# Editing a nanobody against a bacterial GIY-YIG domain-containing protein

The target is a bacterial GIY-YIG domain-containing protein, or possibly one domain of it.

Target sequence: MVFFVYILQSLKDRSFYVGVSHNPEERLEKHNRPHKGYTGRKQPWVLVYTETFPTKTEALKRENFIKAQKSRVFIENLIKGSSAG

Starting nanobody, numbered sequentially rather than by an antibody scheme: EVQLVESGGGLVQPGGSLRLSCAASGFTFSIYAMSWVRQAPGKGLEWIGRIAGAGYEKYNPSLKSLVTISRDNSKNTLYLQMNSLRAEDTATYYCAKVGFFDANSPNELAGLKYWGQGTTVTVSS

This is the structural model for those sequences.
Amino acid sequence: MVFFVYILQSLKDRSFYVGVSHNPEERLEKHNRPHKGYTGRKQPWVLVYTETFPTKTEALKRENFIKAQKSRVFIENLIKGSSAG
Amino acid sequence: EVQLVESGGGLVQPGGSLRLSCAASGFTFSIYAMSWVRQAPGKGLEWIGRIAGAGYEKYNPSLKSLVTISRDNSKNTLYLQMNSLRAEDTATYYCAKVGFFDANSPNELAGLKYWGQGTTVTVSS
């Protein structure tokens, strides 16, 4: 089983959401269902980045690293460079 | 159920241009990334590029100068513009819904789900 760090972008206000899942498509659909809270107020969400890991622990470390940057530019560079080796 | 239908293929002269379309139904088109892939006769699949619902584009570096991907979310349609076509661009062209893509791997084909039937482009004098 692989785990994904995924990043969504809001089409409403262009903000980003970073998460971990074994099924990013399922999470994309969940965030786009009607609900209250942060992601519910900013629908629709689109998938803009994924990165795979063999364990949940590694994916969570990566998620925390990305969130710790607190930088829109950092995330934009990830998206633009997603196929760079 | 997911359906993807490519159109716009045909015969084109070398140096010519062609725009392919992919009509999508059965899913919320605007929230998913979409890819174009091609397969020349007797060859393997070659990923062309993808476009996110937000408009971020990524291209196969070897094809980047040939192609432009665009989408119209209000019409549930994906487009591939091809210019300066050569005989080696003869292939069946497919659109596909992206389930995932992996920043750690160049294999952009691995995460593609639901493929169209393809449209054939022949570049010949």

Every structure here is predicted, and every change in binding comes from a model's assessment of those structures, not from measurement.

## S30I

The first candidate replaces Ser30 in the binder's CDR1 with isoleucine, and predicted affinity rises. The serine only grazes the target's Leu11 and Val46, whereas isoleucine settles against Leu11. The gain probably comes from giving that loop leucine a hydrophobic partner. This candidate becomes the running best.

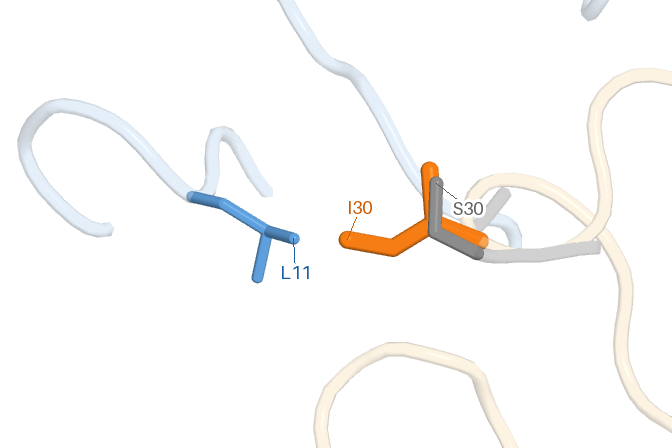
S30I beside target Leu11, with the old side chain in gray, the new one in orange and the target in blue. The close-ups each come from a single predicted structure, whose polar contacts are dashed; the text goes by what most predictions agree on, which may be fewer bonds.

## Y32P

With proline in place of CDR1's Tyr32, the modelled interaction gets weaker. The tyrosine lies along a target helix, against Glu25, Leu28 and Glu29, and hydrogen bonds to Glu29. Proline keeps no lasting contact, and the binder's Ile31 and Tyr56 also lose interactions. Removing the aromatic ring is the likely cause, though proline may distort the loop too. Tyr32 stays.

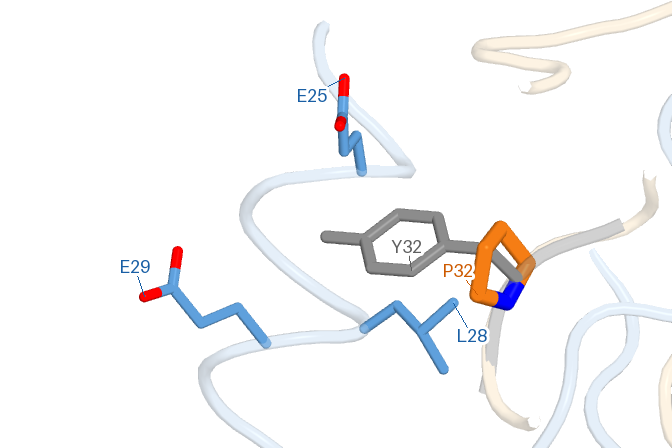
Y32P with target Glu25, Leu28 and Glu29.

## F100P and N104R

This candidate makes two CDR3 edits, F100P and N104R, and scores above the running best. Phe100 rests on the target's Phe4; proline keeps that contact and adds Pro24 and Glu25 in the helix. Asn104 hydrogen bonds to the target's Glu51, while arginine forms a salt bridge with it, lies against Glu51 and Phe53, and hydrogen bonds to the backbone of Thr52.

A long, positive side chain seems well suited to this acidic and aromatic stretch of strand, despite the like charge of target Arg62 nearby. The binder's Ile31 and Phe101 give up some packing. This comparison cannot divide the credit between the edits, and both are carried forward.

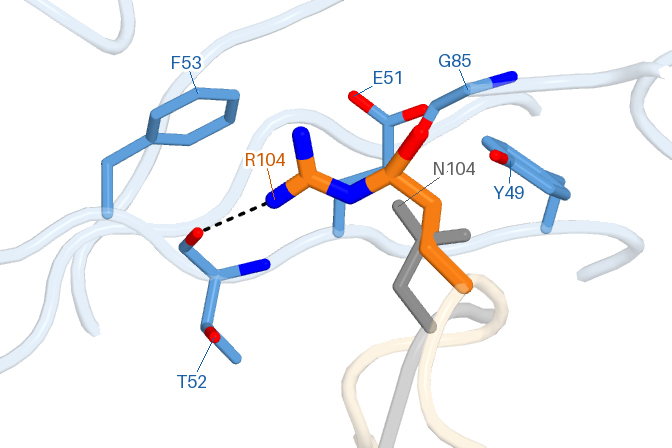
N104R with target Tyr49, Glu51, Thr52 and Phe53.

## D102S

Changing Asp102 in CDR3 to serine makes predicted affinity fall sharply. Aspartate both touches and hydrogen bonds to the target's Thr52. Serine still touches it but loses the bond, and the binder's Arg104 loses its own bond to the Thr52 backbone. This suggests that Asp102 helps hold the neighbouring loop against the strand. The edit is dropped.

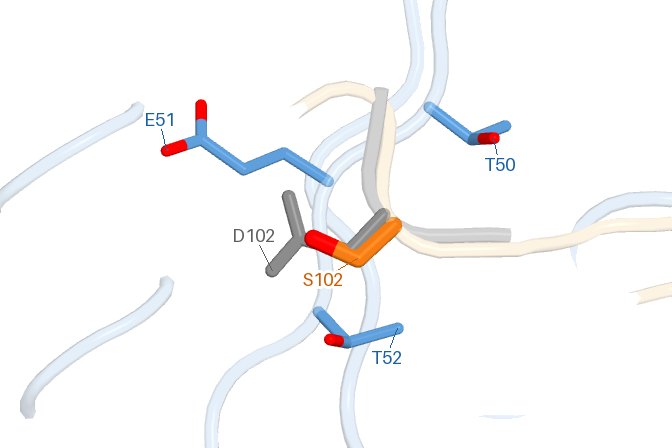
D102S with target Thr50, Glu51 and Thr52.

## I30W and R104A

Combining I30W in CDR1 with R104A in CDR3 gives a candidate far less likely to bind, by the model. No reliable placement on the target emerges, so the new contacts cannot be read. Alanine cannot supply arginine's salt bridge to target Glu51, and tryptophan may be too bulky beside target Leu11, but either edit or both could be responsible. Neither is kept.

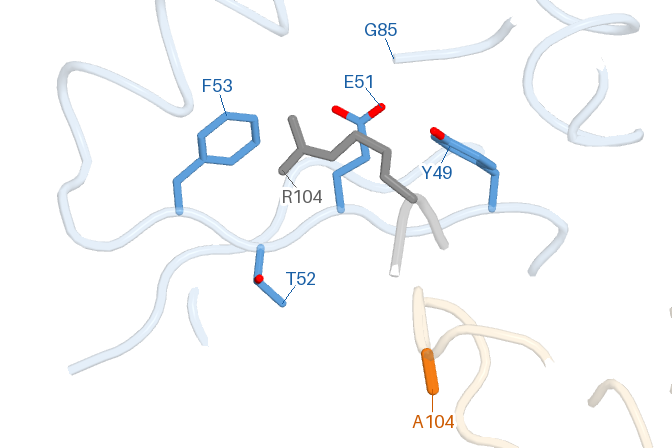
R104A, with the variant laid onto the earlier design's pose, near target Tyr49, Glu51, Thr52 and Phe53.

## G99D

When CDR3's Gly99 becomes aspartate, the modelled interaction gets much weaker. Glycine just brushes the target's Glu25; aspartate finds no stable partner, and the binder shifts. Its Ile31 loses a backbone hydrogen bond to target Leu47, and its Tyr32 no longer lies against Glu25 and Leu28.

New contacts appear, including hydrogen bonds from binder Tyr32 to target Glu25 and from binder Arg50 to the backbone of target Ser82, but they evidently do not compensate. Repulsion from Glu25 or the loss of glycine's backbone freedom could explain the movement. Gly99 is retained.

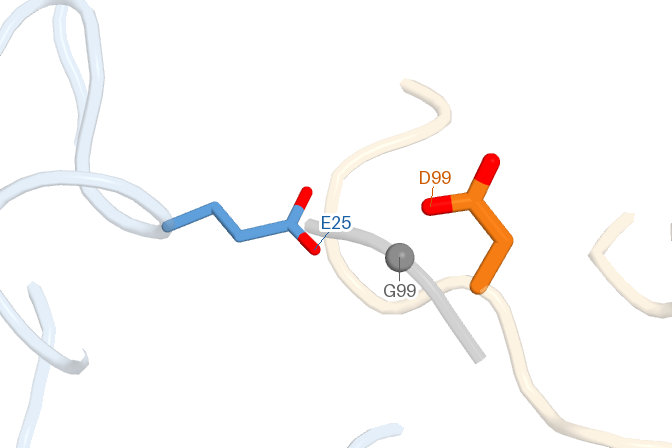
G99D near target Glu25.

## F101Y

Tyrosine in place of Phe101 in CDR3 leaves predicted affinity essentially unchanged. Both residues hydrogen bond to the target's Thr50 through their backbone, so the added hydroxyl appears to have little to do. The running best keeps phenylalanine.

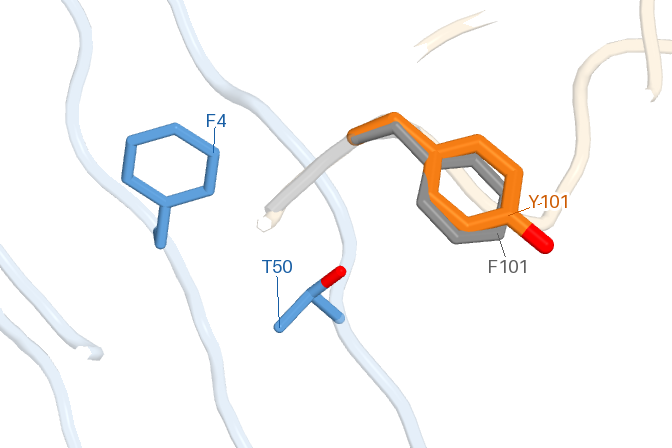
F101Y with target Phe4 and Thr50.

## Y32H

Histidine at binder position 32 scores below the running best. It still meets the target's Glu25, but loses tyrosine's contact with Leu28 and its hydrogen bond to Glu29. The smaller, more polar ring probably covers too little of the helix, and the edit is set aside.

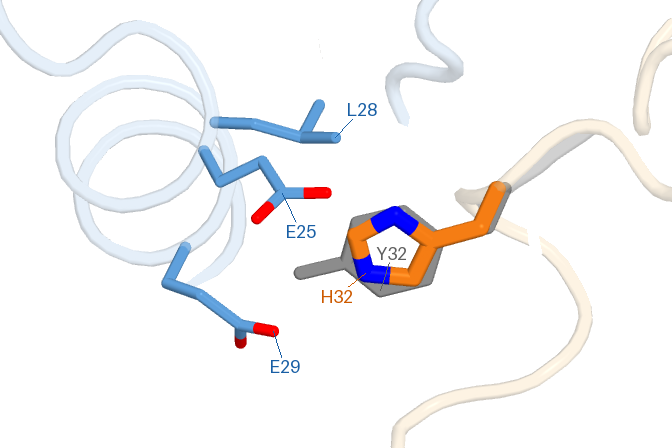
Y32H with target Glu25, Leu28 and Glu29.

## Y32F and A103T

With Y32F in CDR1 and A103T in CDR3 together, predicted affinity decreases. Phenylalanine stays against the target's Glu25 and Leu28 but has no hydroxyl to offer Glu29. Threonine preserves alanine's contact with target Tyr49 and its backbone pairing with Thr50, and adds hydrogen bonds to the backbones of Thr50 and Ala84.

Nearby, binder Asp102 gains a bond to the backbone of target Thr52, while binder Arg104 comes away from target Phe53. The losses may outweigh the new bonds, but neither edit can be singled out, and both are dropped.

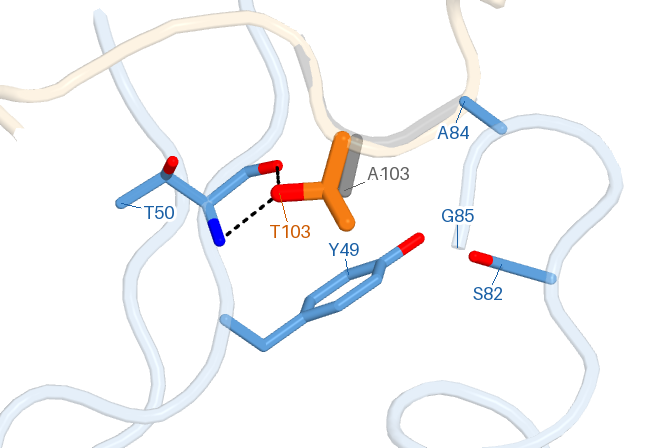
A103T with target Tyr49, Thr50, Ser82, Ala84 and Gly85.

## R104N

Returning the binder's Arg104 to asparagine makes the modelled interaction weaker. A hydrogen bond to target Glu51 is all that remains: the salt bridge, the packing along Glu51 and Phe53, and the bond to the Thr52 backbone disappear. Because binder Pro100 is still present, this comparison shows that arginine contributes in its own right, presumably through both reach and charge. Arg104 stays.

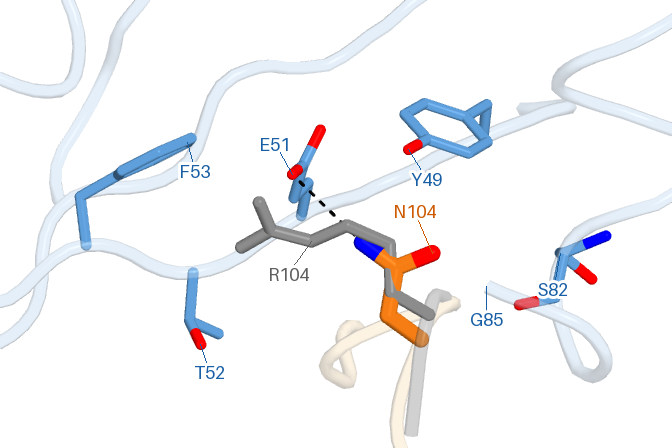
R104N with target Tyr49, Glu51, Thr52 and Phe53.

## R104A

With R104A alone, predicted affinity falls steeply. Alanine makes no persistent contact where arginine spans the target's Glu51, Thr52 and Phe53. Unlike asparagine, it cannot even hydrogen bond to Glu51 through its side chain, which may explain the larger loss. This edit could by itself account for the earlier result with I30W, leaving tryptophan's effect unknown. The running best stands.

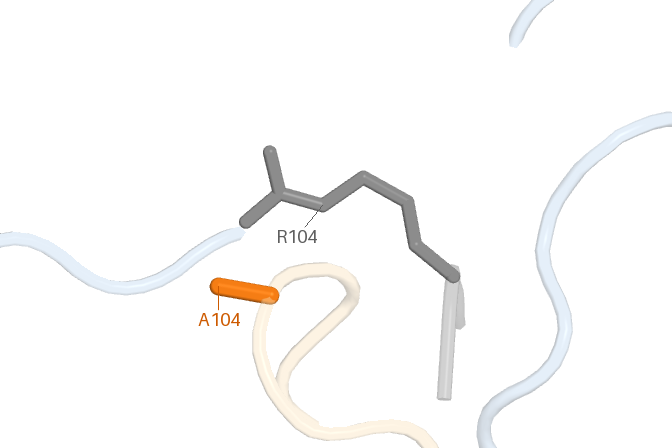
R104A, with the old binder laid onto the new pose and no target residue close enough to draw.

## D102E

Lengthening the binder's Asp102 to glutamate gives a candidate that scores far below the running best. The model cannot settle on a bound arrangement, so there are no new contacts to compare with aspartate's hold on target Thr52. Since the charge is unchanged, and serine also fares badly, the position seems to need a carboxylate at just aspartate's reach. Asp102 is kept.

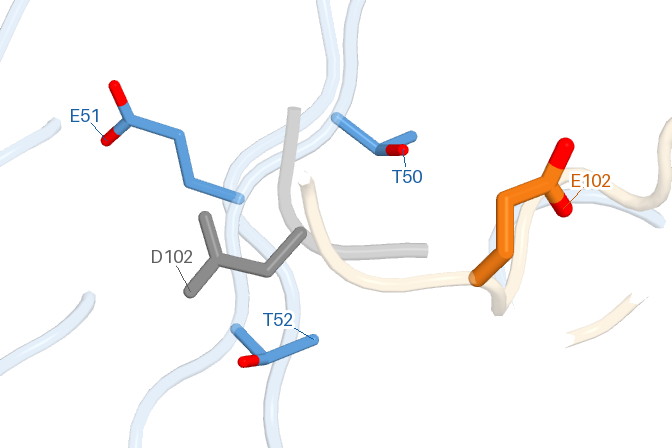
D102E, with the variant laid onto the earlier design's pose, near target Thr50, Glu51 and Thr52.

## R104V

Valine at binder position 104 makes the nanobody much less likely to bind, by the model. Its placement is too uncertain for contacts to explain the result. Chemically, a short, branched hydrocarbon offers neither a charge for target Glu51 nor arginine's reach toward Phe53, which fits the asparagine and alanine results. The edit is discarded.

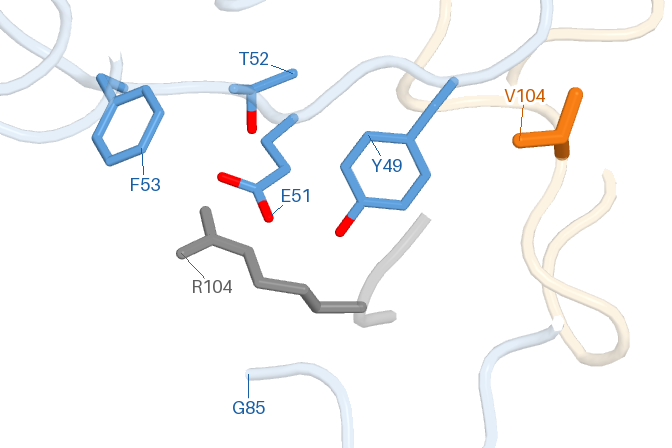
R104V, with the variant laid onto the earlier design's pose, near target Tyr49, Glu51, Thr52 and Phe53.

## I31V

Trimming Ile31 in CDR1 to valine scores about level with the running best. Valine keeps both the contact with target Leu28 and the backbone pairing with Leu47, so the extra carbon seems dispensable. Binder Tyr32 loses its hydrogen bond to target Glu29 at no clear cost, hinting that this bond is not decisive alone. The running best retains isoleucine.

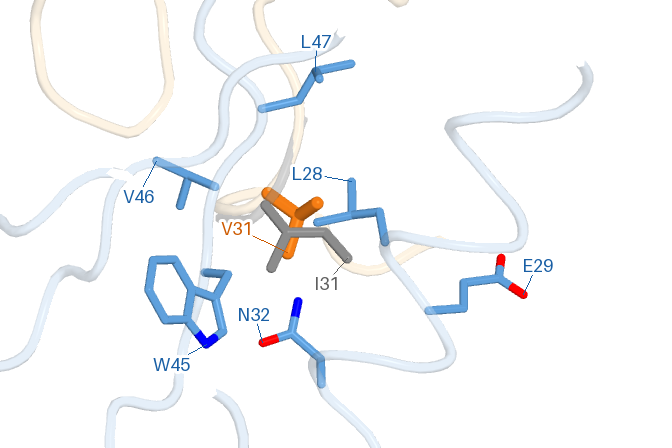
I31V with target Leu28, Glu29, Asn32, Trp45, Val46 and Leu47.

## Y32G

When the binder's Tyr32 is replaced by glycine, predicted affinity decreases. The position loses its hold on the target's Glu25, Leu28 and Glu29, and binder Ile31 loses its backbone bond to target Leu47. A new hydrogen bond from binder Glu108 to target Ser83 apparently cannot make up for this. As with proline and histidine, poorer coverage of the helix is a plausible cause, and tyrosine stays.

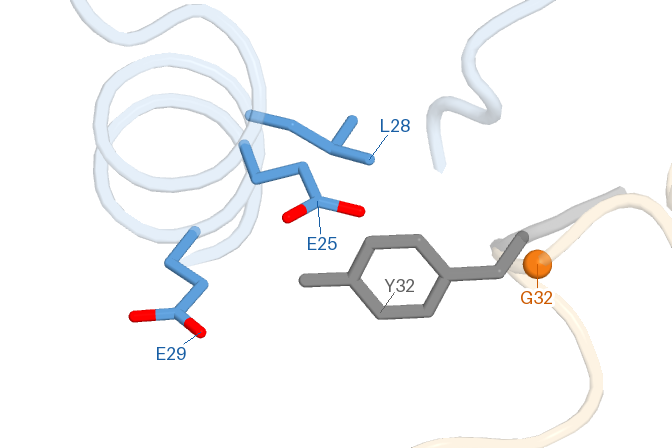
Y32G with target Glu25, Leu28 and Glu29.

## A52D

Aspartate replaces Ala52 in CDR2, and the modelled interaction gets stronger. Alanine only skims the target's Leu47 and Val48; aspartate does the same and also brushes Ile79. Meanwhile, binder Tyr56 loses its packing and hydrogen bond with target Gln9. These contacts do not explain the gain. The edit joins the running best.

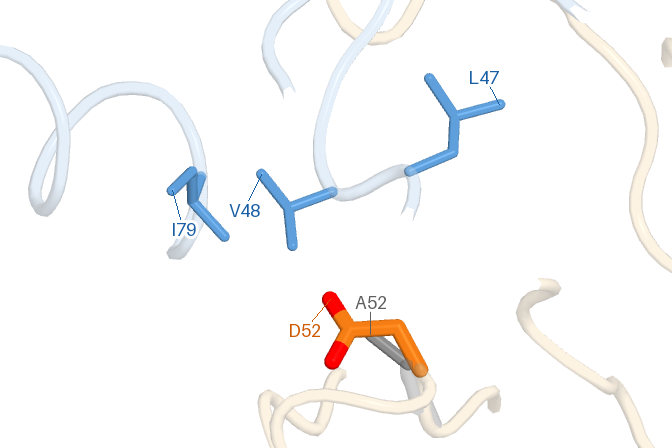
A52D with target Leu47, Val48 and Ile79.

## S30I, A52D, F100P and N104R together

The overall best design carries these four edits, and its predicted affinity is far above that of the starting nanobody, with a confidently modelled interface.

Final sequence: EVQLVESGGGLVQPGGSLRLSCAASGFTFIIYAMSWVRQAPGKGLEWIGRIDGAGYEKYNPSLKSLVTISRDNSKNTLYLQMNSLRAEDTATYYCAKVGPFDARSPNELAGLKYWGQGTTVTVSS

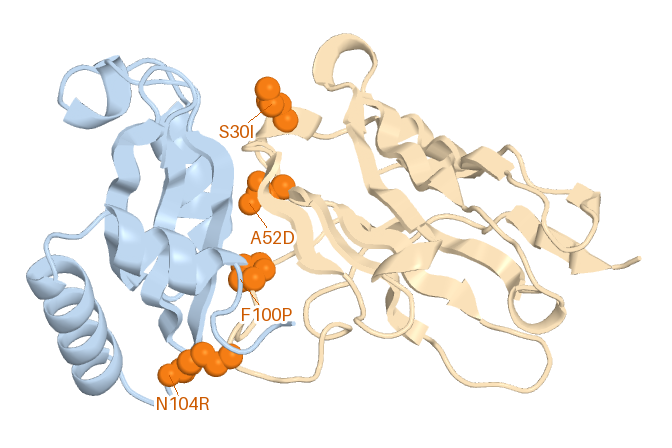
The whole final complex, with the target in pale blue, the binder in pale orange and the side chains that differ from the start as orange spheres.

## What this target wants from a binder

The predictions favor a CDR3 that runs along the target strand from Tyr49 to Phe53. Binder positions 101 and 103 hydrogen bond to target Thr50 through their backbones, and 101 accepts either phenylalanine or tyrosine. The demanding side chains are Asp102, whose short acid bonds to target Thr52, and Arg104, which pairs with target Glu51 and reaches Phe53. Serine or glutamate at 102 is strongly disfavored, and every shorter, uncharged residue tried at 104 scores lower.

At the target helix bearing Glu25 and Leu28, the model prefers tyrosine at binder position 32 over proline, histidine or glycine, and accepts isoleucine or valine at 31. Binder Lys97 forms a salt bridge with Glu25 and Pro100 rests beside it, though neither is tested alone. Position 99 is better left as glycine than given an aspartate near that glutamate.

Elsewhere, the predictions favor a hydrophobic isoleucine at binder position 30 against target Leu11, and aspartate at binder position 52 for reasons the contacts leave open. Above all, they favor preserving the fit of both CDR1 and CDR3, since new hydrogen bonds do not rescue the candidates that loosen it.